The target is 6-phosphogluconate dehydrogenase (NAD(+)-dependent, decarboxylating; gndA) from Haloferax volcanii.

Target sequence: MQLGVIGLGRMGRIVVDRVLDAGHEVVAFDLSAEAVAAAADAGAEPADSVADLVDRLGDDKRIWLMVPAGDAVDATLDDLDPHLDGDDVVVDGGNSHFEESVRRAEACSAAYLDCGTSGGPAGAELGFSLMVGGPQWAYDELTPVFDAVATGPDGHGHMGDSGSGHYVKMVHNGVEYALMQAYGEGFELLAEGRYDLDLESVAKTWNNGAVIRSWLLELCEEAFREEGSDLGDVDDHVAGGSTGTWTVQEALEQEVPVPLIYQSLAERFGSRADDRFSRRLANRLRYGFGRHEVARKDD

Starting nanobody (VHH), numbered sequentially along the chain: QVQLVETGGGLVQPGGSLRLSCTASGFTFSKYTMNWVRQAPGKGLEWLSFIIWSGGVYLYADSVKGRFTISRDNAKNTLYLQMNSLQPDDTAVYFCARLTFKNNPMDGQRTMTFDVWGQGTQVTVSS

Predicted structure:
Amino acid sequence: MQLGVIGLGRMGRIVVDRVLDAGHEVVAFDLSAEAVAAAADAGAEPADSVADLVDRLGDDKRIWLMVPAGDAVDATLDDLDPHLDGDDVVVDGGNSHFEESVRRAEACSAAYLDCGTSGGPAGAELGFSLMVGGPQWAYDELTPVFDAVATGPDGHGHMGDSGSGHYVKMVHNGVEYALMQAYGEGFELLAEGRYDLDLESVAKTWNNGAVIRSWLLELCEEAFREEGSDLGDVDDHVAGGSTGTWTVQEALEQEVPVPLIYQSLAERFGSRADDRFSRRLANRLRYGFGRHEVARKDD
Amino acid sequence: QVQLVETGGGLVQPGGSLRLSCTASGFTFSKYTMNWVRQAPGKGLEWLSFIIWSGGVYLYADSVKGRFTISRDNAKNTLYLQMNSLQPDDTAVYFCARLTFKNNPMDGQRTMTFDVWGQGTQVTVSS
Repeated sequence: MQLGVIGLGRMGRIVVDRVLDAGHEVVAFDLSAEAVAAAADAGAEPADSVADLVDRLGDDKRIWLMVPAGDAVDATLDDLDPHLDGDDVVVDGGNSHFEESVRRAEACSAAYLDCGTSGGPAGAELGFSLMVGGPQWAYDELTPVFDAVATGPDGHGHMGDSGSGHYVKMVHNGVEYALMQAYGEGFELLAEGRYDLDLESVAKTWNNGAVIRSWLLELCEEAFREEGSDLGDVDDHVAGGSTGTWTVQEALEQEVPVPLIYQSLAERFGSRADDRFSRRLANRLRYGFGRHEVARKDD
Repeated sequence: QVQLVETGGGLVQPGGSLRLSCTASGFTFSKYTMNWVRQAPGKGLEWLSFIIWSGGVYLYADSVKGRFTISRDNAKNTLYLQMNSLQPDDTAVYFCARLTFKNNPMDGQRTMTFDVWGQGTQVTVSS
């Protein structure tokens, strides 16, 4: 089948390479001329613009978007839409908020699939986990492409109506935050506990038969192998958190309790602060109520 | 070394026209998507338009659509902005900017950013 791919960052190139390796044809475009040339060297047909990409595709266009979330998606859809009709399919493989994906599905002249994509750069070798929302018929039509991009036959699925793909991916990232925090706390206890442990060995042992085995735990093993059990000079400032924030906001709107996901997000926010007003006040209140000696700054 | 230099700003009466130029040096201009951005007094940056490396126009901001035209001459390493029907609220410093991408090494997600900016050229629309 012939697939248009717009957006040739690291993730978009993985889509191109895997689709080509499965014996499909790719027409590729990106705002970077070097990215287009690299895709062409890999066997894709280069396009000079969105209009040129559309002209090189046949009837019943199938187009995969891997562009940055936000205005870039809307700009790309605005360029595409004059050339699209109800027989065409657009896949948004990016990391948009699910409500934006619902809006885009309603506005798009083509069938719109919101595709939550998990696996990061490792997807080049292993394939991705794909969580797809939108019309069932469009998902079914794109099955040969999803088979090529996914880790295996169970590595993709139709989640439900428009927005459900990015919604399920958002919740996955919320769960990921909670798991990362739990592993972090466990390894911190081991690192600062009463035994002198090789944490690479602990992570390896756990990941070979223990019930908490996971890909995240493989990454823990790798981190300890590369940085040492003390994590070298790795900083404790944790950036990011947008999809975790979205998960908590949605949970509050739906009145579904997600205390572990919420707490993991709060720990990220706390990692960014050195001097907490709340702790200073609590310390002062101990003096005011209990007459405890108060530690002063510079003591 | 990598440099963008805007020219063509000035004072113009309402309804008038100006053509801004941005000359690039120190990099292969024809490989980069280029942008115009402006900053009105006391306001934040407002993106106006981009033109892709191959010469097609991708998008205009609603505030300038139909009045402004972006173009490029890759042989001269020069980006242009033709501004027609200028009004007082078009008064701003106008910048050209080079598009680039940053990739998150952990999840492979990327963002668009502007890594090279010109010094800007002042456009004043006043009666």

Every structure and outcome described here is a model's prediction, and none is an experimental measurement.

Is L59K, in the binder's CDR2, likely to strengthen binding?

Result: No, it is predicted to be about neutral. Leu59 rests against the target's Ala75, whereas Lys59 only grazes that residue and Asp78, forming no salt bridge. Small shifts elsewhere, including a contact between the binder's Lys31 and the target's Ala33, bring no net benefit. The starting design remains the parent sequence, on which the next variant is built.

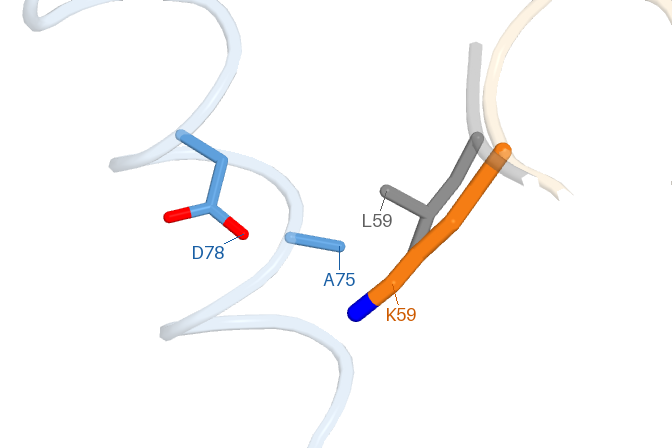
L59K, with the old side chain in gray, the new one in orange, and target residues Ala75 and Asp78 in blue. Each close-up shows one of several predicted models, with close polar atoms joined by dashes; the text counts only contacts that most of the models share.

True or false: compared with the parent sequence, L59M changes binding to the target very little.

Result: False; predicted binding deteriorates sharply. With methionine replacing the leucine that meets the target's Ala75, the binder can no longer be placed reliably. Both side chains are hydrophobic, and the similarly flexible lysine is tolerated, so the contacts do not explain the drop.

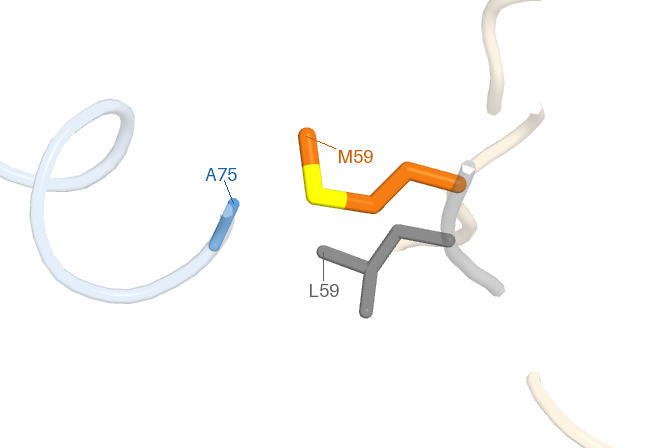
L59M, shown with the target's Ala75.

Where does the Y58L variant, also in CDR2, land relative to the parent sequence?

Result: On par, by prediction. Tyr58 lies against the target's Val50, Ala75, Thr76 and Asp79 and hydrogen-bonds to Thr76. Leu58 makes no lasting contact, and neighboring Leu59 also lets go of the target. New backbone hydrogen bonds to the target's Ala33 and Arg10, from the binder's Lys31 and Asn103 respectively, may compensate. Tyr58 stays.

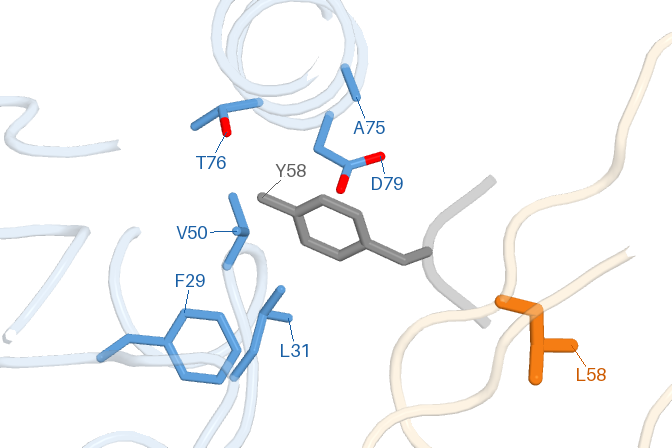
Y58L, shown with target residues including Val50, Ala75, Thr76 and Asp79.

Is L59H likely to strengthen binding?

Result: Yes, it is predicted to. His59 keeps leucine's contact with the target's Ala75 and also reaches Asp79, one helical turn along, with a hydrogen bond. The imidazole ring offers both a flat packing surface and a hydrogen-bond donor, which probably suits this alanine and aspartate pair. L59H enters the parent sequence.

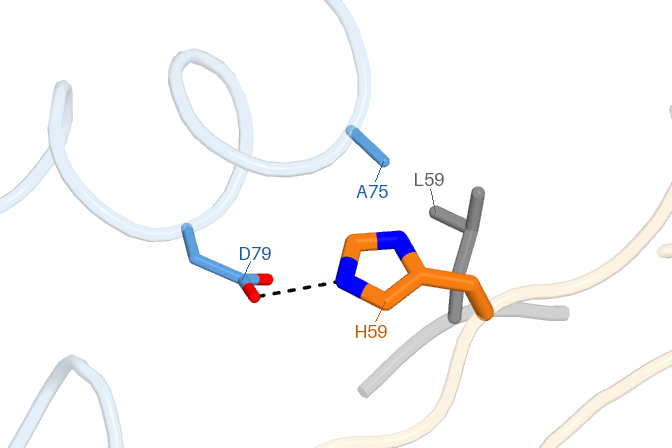
L59H, shown with the target's Ala75 and Asp79.

True or false: the CDR3 mutation R110Q leaves binding close to that of the parent sequence.

Result: False; computed binding is far worse. Arg110 lies against the target's Gly9 and forms a salt bridge with its Asp30, both in loops. The glutamine variant yields no dependable bound structure. Glutamine is shorter and uncharged, so loss of the salt bridge is a plausible cause.

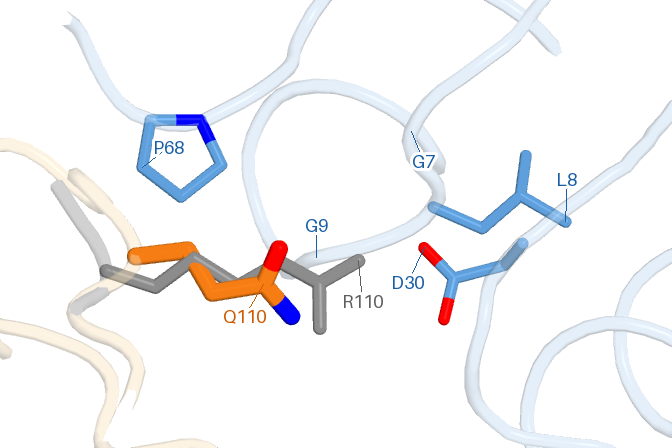
R110Q, shown with target residues Gly7, Leu8, Gly9, Asp30 and Pro68.

Where does the I52N variant, in CDR2, land relative to the parent sequence?

Result: Far below it in the predictions. Ile52 contacts the target's Phe29, Leu31 and Ser49, while with Asn52 the binding position becomes uncertain. An amide of similar bulk may be costly to bury against this largely nonpolar patch without good hydrogen-bond partners.

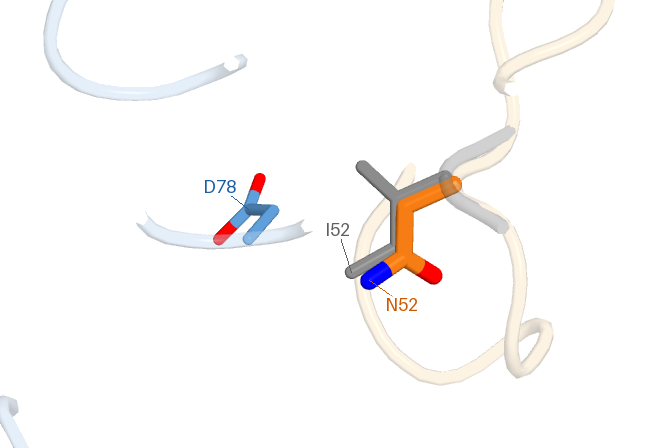
I52N, with the parent binder overlaid on the variant's pose and the target's Asp78 drawn.

Is W53Y, at the next CDR2 position, likely to strengthen binding?

Result: No, it is expected to weaken it greatly. Trp53 spreads across the target's Phe29, Leu31, Ser32, Ala33, Val36 and Asp48 and hydrogen-bonds to the backbone of Asp30. Tyr53 preserves that bond and the contacts from Leu31 to Ala33, but loses the rest. The binder's Ser54 also gives up its hold on the target's Asp48. A single ring appears too small to span the surface that the indole covers.

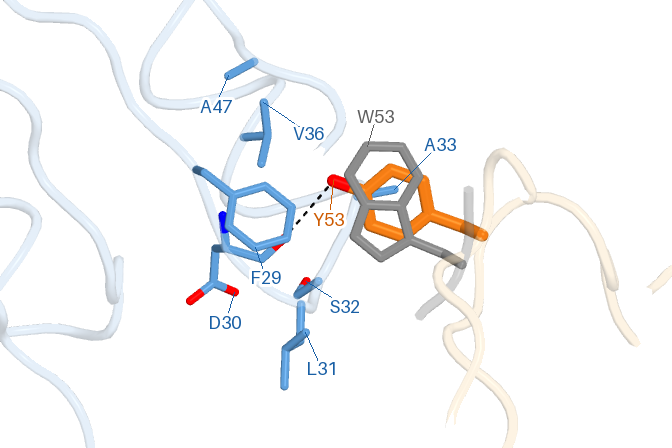
W53Y, shown with target residues Phe29 through Ala33, Val36 and Ala47.

True or false: compared with the parent sequence, I52S makes little difference to binding.

Result: False; modelled binding improves greatly. Ser52 gives up isoleucine's packing against the target's Phe29, Leu31 and Ser49, retaining only a light touch on Leu31. Meanwhile, the binder's Val57 gains contact with Phe29. A small residue may let CDR2 settle more favorably, which the bulkier asparagine would not allow, though the contacts alone hardly explain so large a gain. I52S joins L59H in the parent sequence.

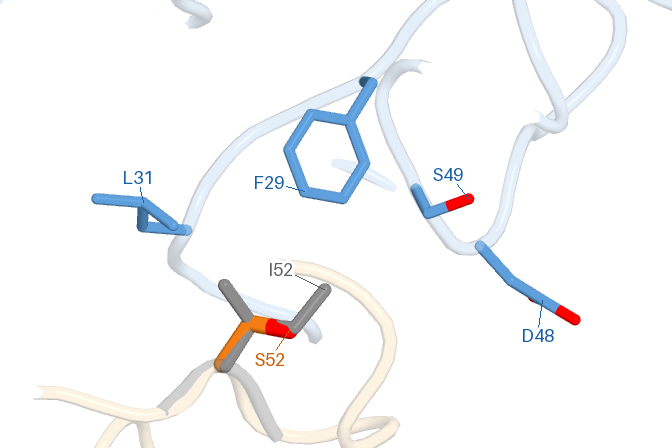
I52S, shown with target residues Phe29, Leu31, Asp48 and Ser49.

Where does W53K/N103Q, altering both CDR2 and CDR3, land relative to the parent sequence?

Result: Far below it, as computed. In the parent sequence, Trp53 covers a broad patch around the target's Leu31, and Asn103 just brushes the target's Arg10. The variant has no trustworthy bound arrangement. Trading the indole for a narrow, charged lysine is the likelier cause, given W53Y, but the two mutations are not tested separately.

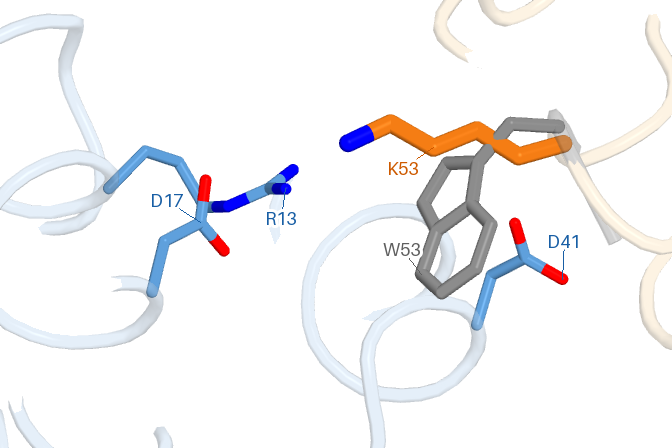
W53K, with the parent binder overlaid on the variant's pose and the target's Arg13, Asp17 and Asp41 drawn.

Is the CDR3 pair N103S/G108V likely to strengthen binding?

Result: No, it is predicted to weaken it. Ser103 loses asparagine's faint contact with the target's Arg10. Val108 presses against the target's Met11 and Pro121, which glycine only skims, and the binder's Gln109 gains contact with the target's Asn95. These added contacts do not account for a decline. Valine might restrict a loop that needs glycine's flexibility, but either mutation could be responsible, and neither is kept.

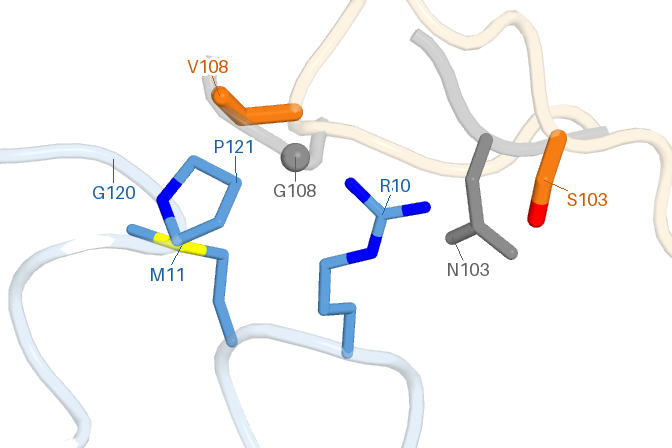
N103S/G108V, shown with target residues Arg10, Met11, Gly120 and Pro121.

True or false: compared with the parent sequence, N103D/M106Y in CDR3 leaves binding essentially unchanged.

Result: False, though narrowly; predicted binding improves slightly. Asp103 packs against the target's Arg10 more fully than asparagine does, perhaps helped by their opposite charges, although no salt bridge appears. Met106 only grazes the target's Pro121, whereas Tyr106 hydrogen-bonds to its Glu176. Either change could supply the gain, and both pass into the parent sequence.

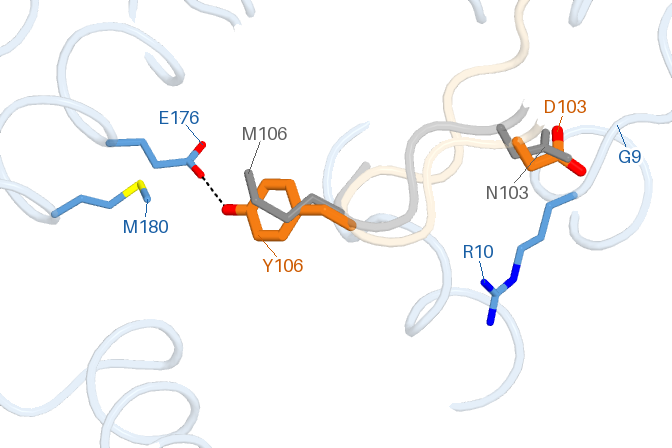
N103D/M106Y, shown with target residues Gly9, Arg10, Glu176 and Met180.

Where does the G56Y variant, in CDR2, land relative to the parent sequence?

Result: About level with it in the model. Gly56 scarcely meets the target's Ser49, while Tyr56 lies against both Ser49 and Asp48. However, the binder's Ser54 stops packing against Asp48, and its Lys31 leaves the target's Ala33. The gains and losses seem to cancel, and Gly56 stays.

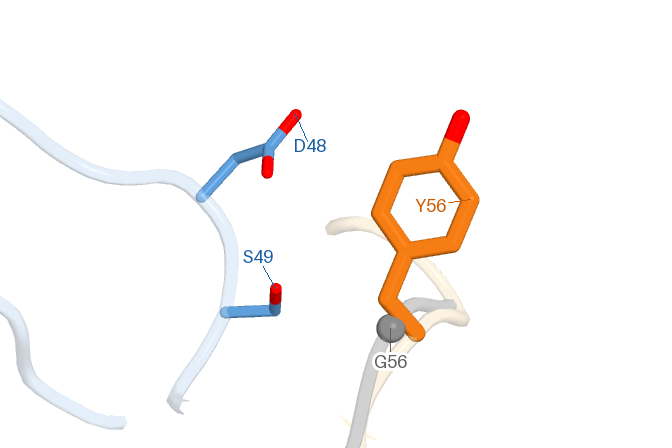
G56Y, shown with the target's Asp48 and Ser49.

Is R110W likely to strengthen binding?

Result: No, binding is computed to be much weaker. Trp110 packs against the target's Leu8 and Gly9 and hydrogen-bonds to the Gly9 backbone, but arginine's salt bridge to Asp30 is gone. The binder's Leu99 also loses the target's Leu31. A new salt bridge from the binder's Asp103 to the target's Arg10 does not rescue the variant. Together with R110Q, this suggests that neither polarity nor bulk replaces the positive charge here.

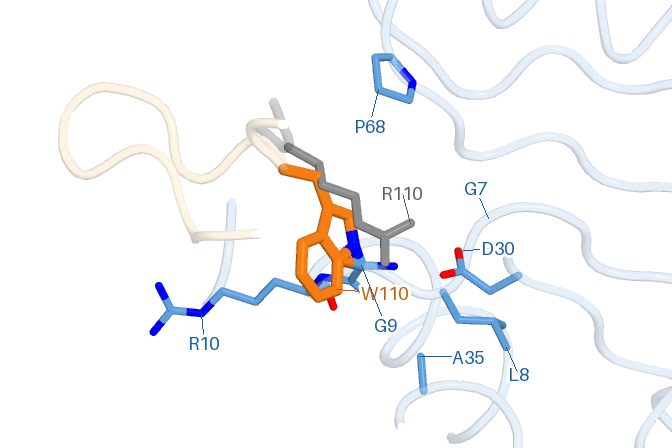
R110W, shown with target residues including Leu8, Gly9, Arg10 and Asp30.

True or false: compared with the parent sequence, the CDR2 pair F50R/H59Y changes binding very little.

Result: False; predicted binding deteriorates. Phe50 sits against the target's Leu31, which Arg50 hardly reaches. Tyr59 keeps histidine's packing with the target's Ala75 and Asp79 and its hydrogen bond to Asp79, but lacks the bond that His59 now makes to the Ala75 backbone. The binder's Trp53 also loses the target's Phe29 and Asp48. A charge beside a hydrophobic leucine is plausibly unfavorable, although its effect cannot be separated from that of H59Y. Neither mutation is kept.

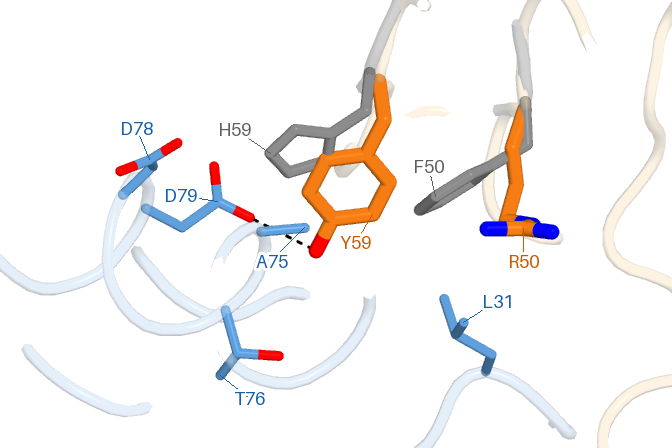
F50R/H59Y, shown with target residues Leu31, Ala75, Thr76, Asp78 and Asp79.

The highest-ranked variant carries I52S/L59H/N103D/M106Y. It is predicted to bind far better than the starting design, and its interface is modelled with confidence.

Final sequence: QVQLVETGGGLVQPGGSLRLSCTASGFTFSKYTMNWVRQAPGKGLEWLSFISWSGGVYHYADSVKGRFTISRDNAKNTLYLQMNSLQPDDTAVYFCARLTFKDNPYDGQRTMTFDVWGQGTQVTVSS

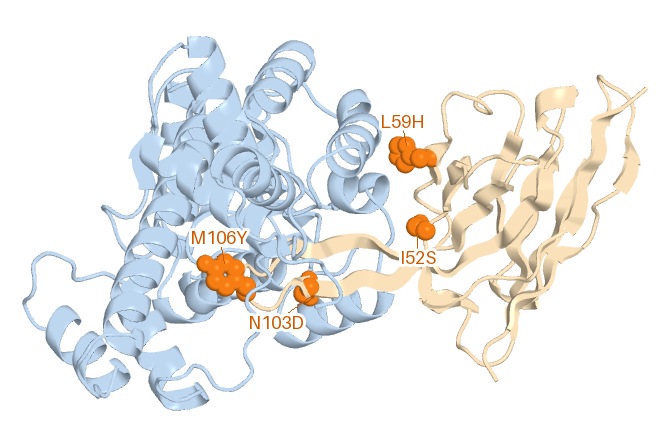
The final complex, with the target in pale blue, the binder in pale orange, and the side chains changed by I52S/L59H/N103D/M106Y as orange spheres.

Against this target, the predictions favor a binder that surrounds the target's Leu31 with hydrophobic side chains, here Phe50, Trp53, Leu99 and Phe101. The broad ring of Trp53 seems especially important, as does the charge of Arg110 opposite the target's Asp30. The binder's Thr33, Trp53 and Ser54 add hydrogen bonds to the target's backbone.

Around that core, the predictions favor a small serine at binder position 52 and a histidine at 59 that can both pack and hydrogen-bond along the target's Ala75 and Asp79. Asp103 and Tyr106, facing the target's Arg10 and Glu176, help slightly as a pair, while positions 56 and 58 tolerate the one substitution tried at each.

They disfavor shrinking Trp53, neutralizing Arg110, asparagine at 52, methionine at 59, and the pairs F50R/H59Y and N103S/G108V. Added contacts alone are a poor guide, since several variants gain them without any improvement in predicted binding.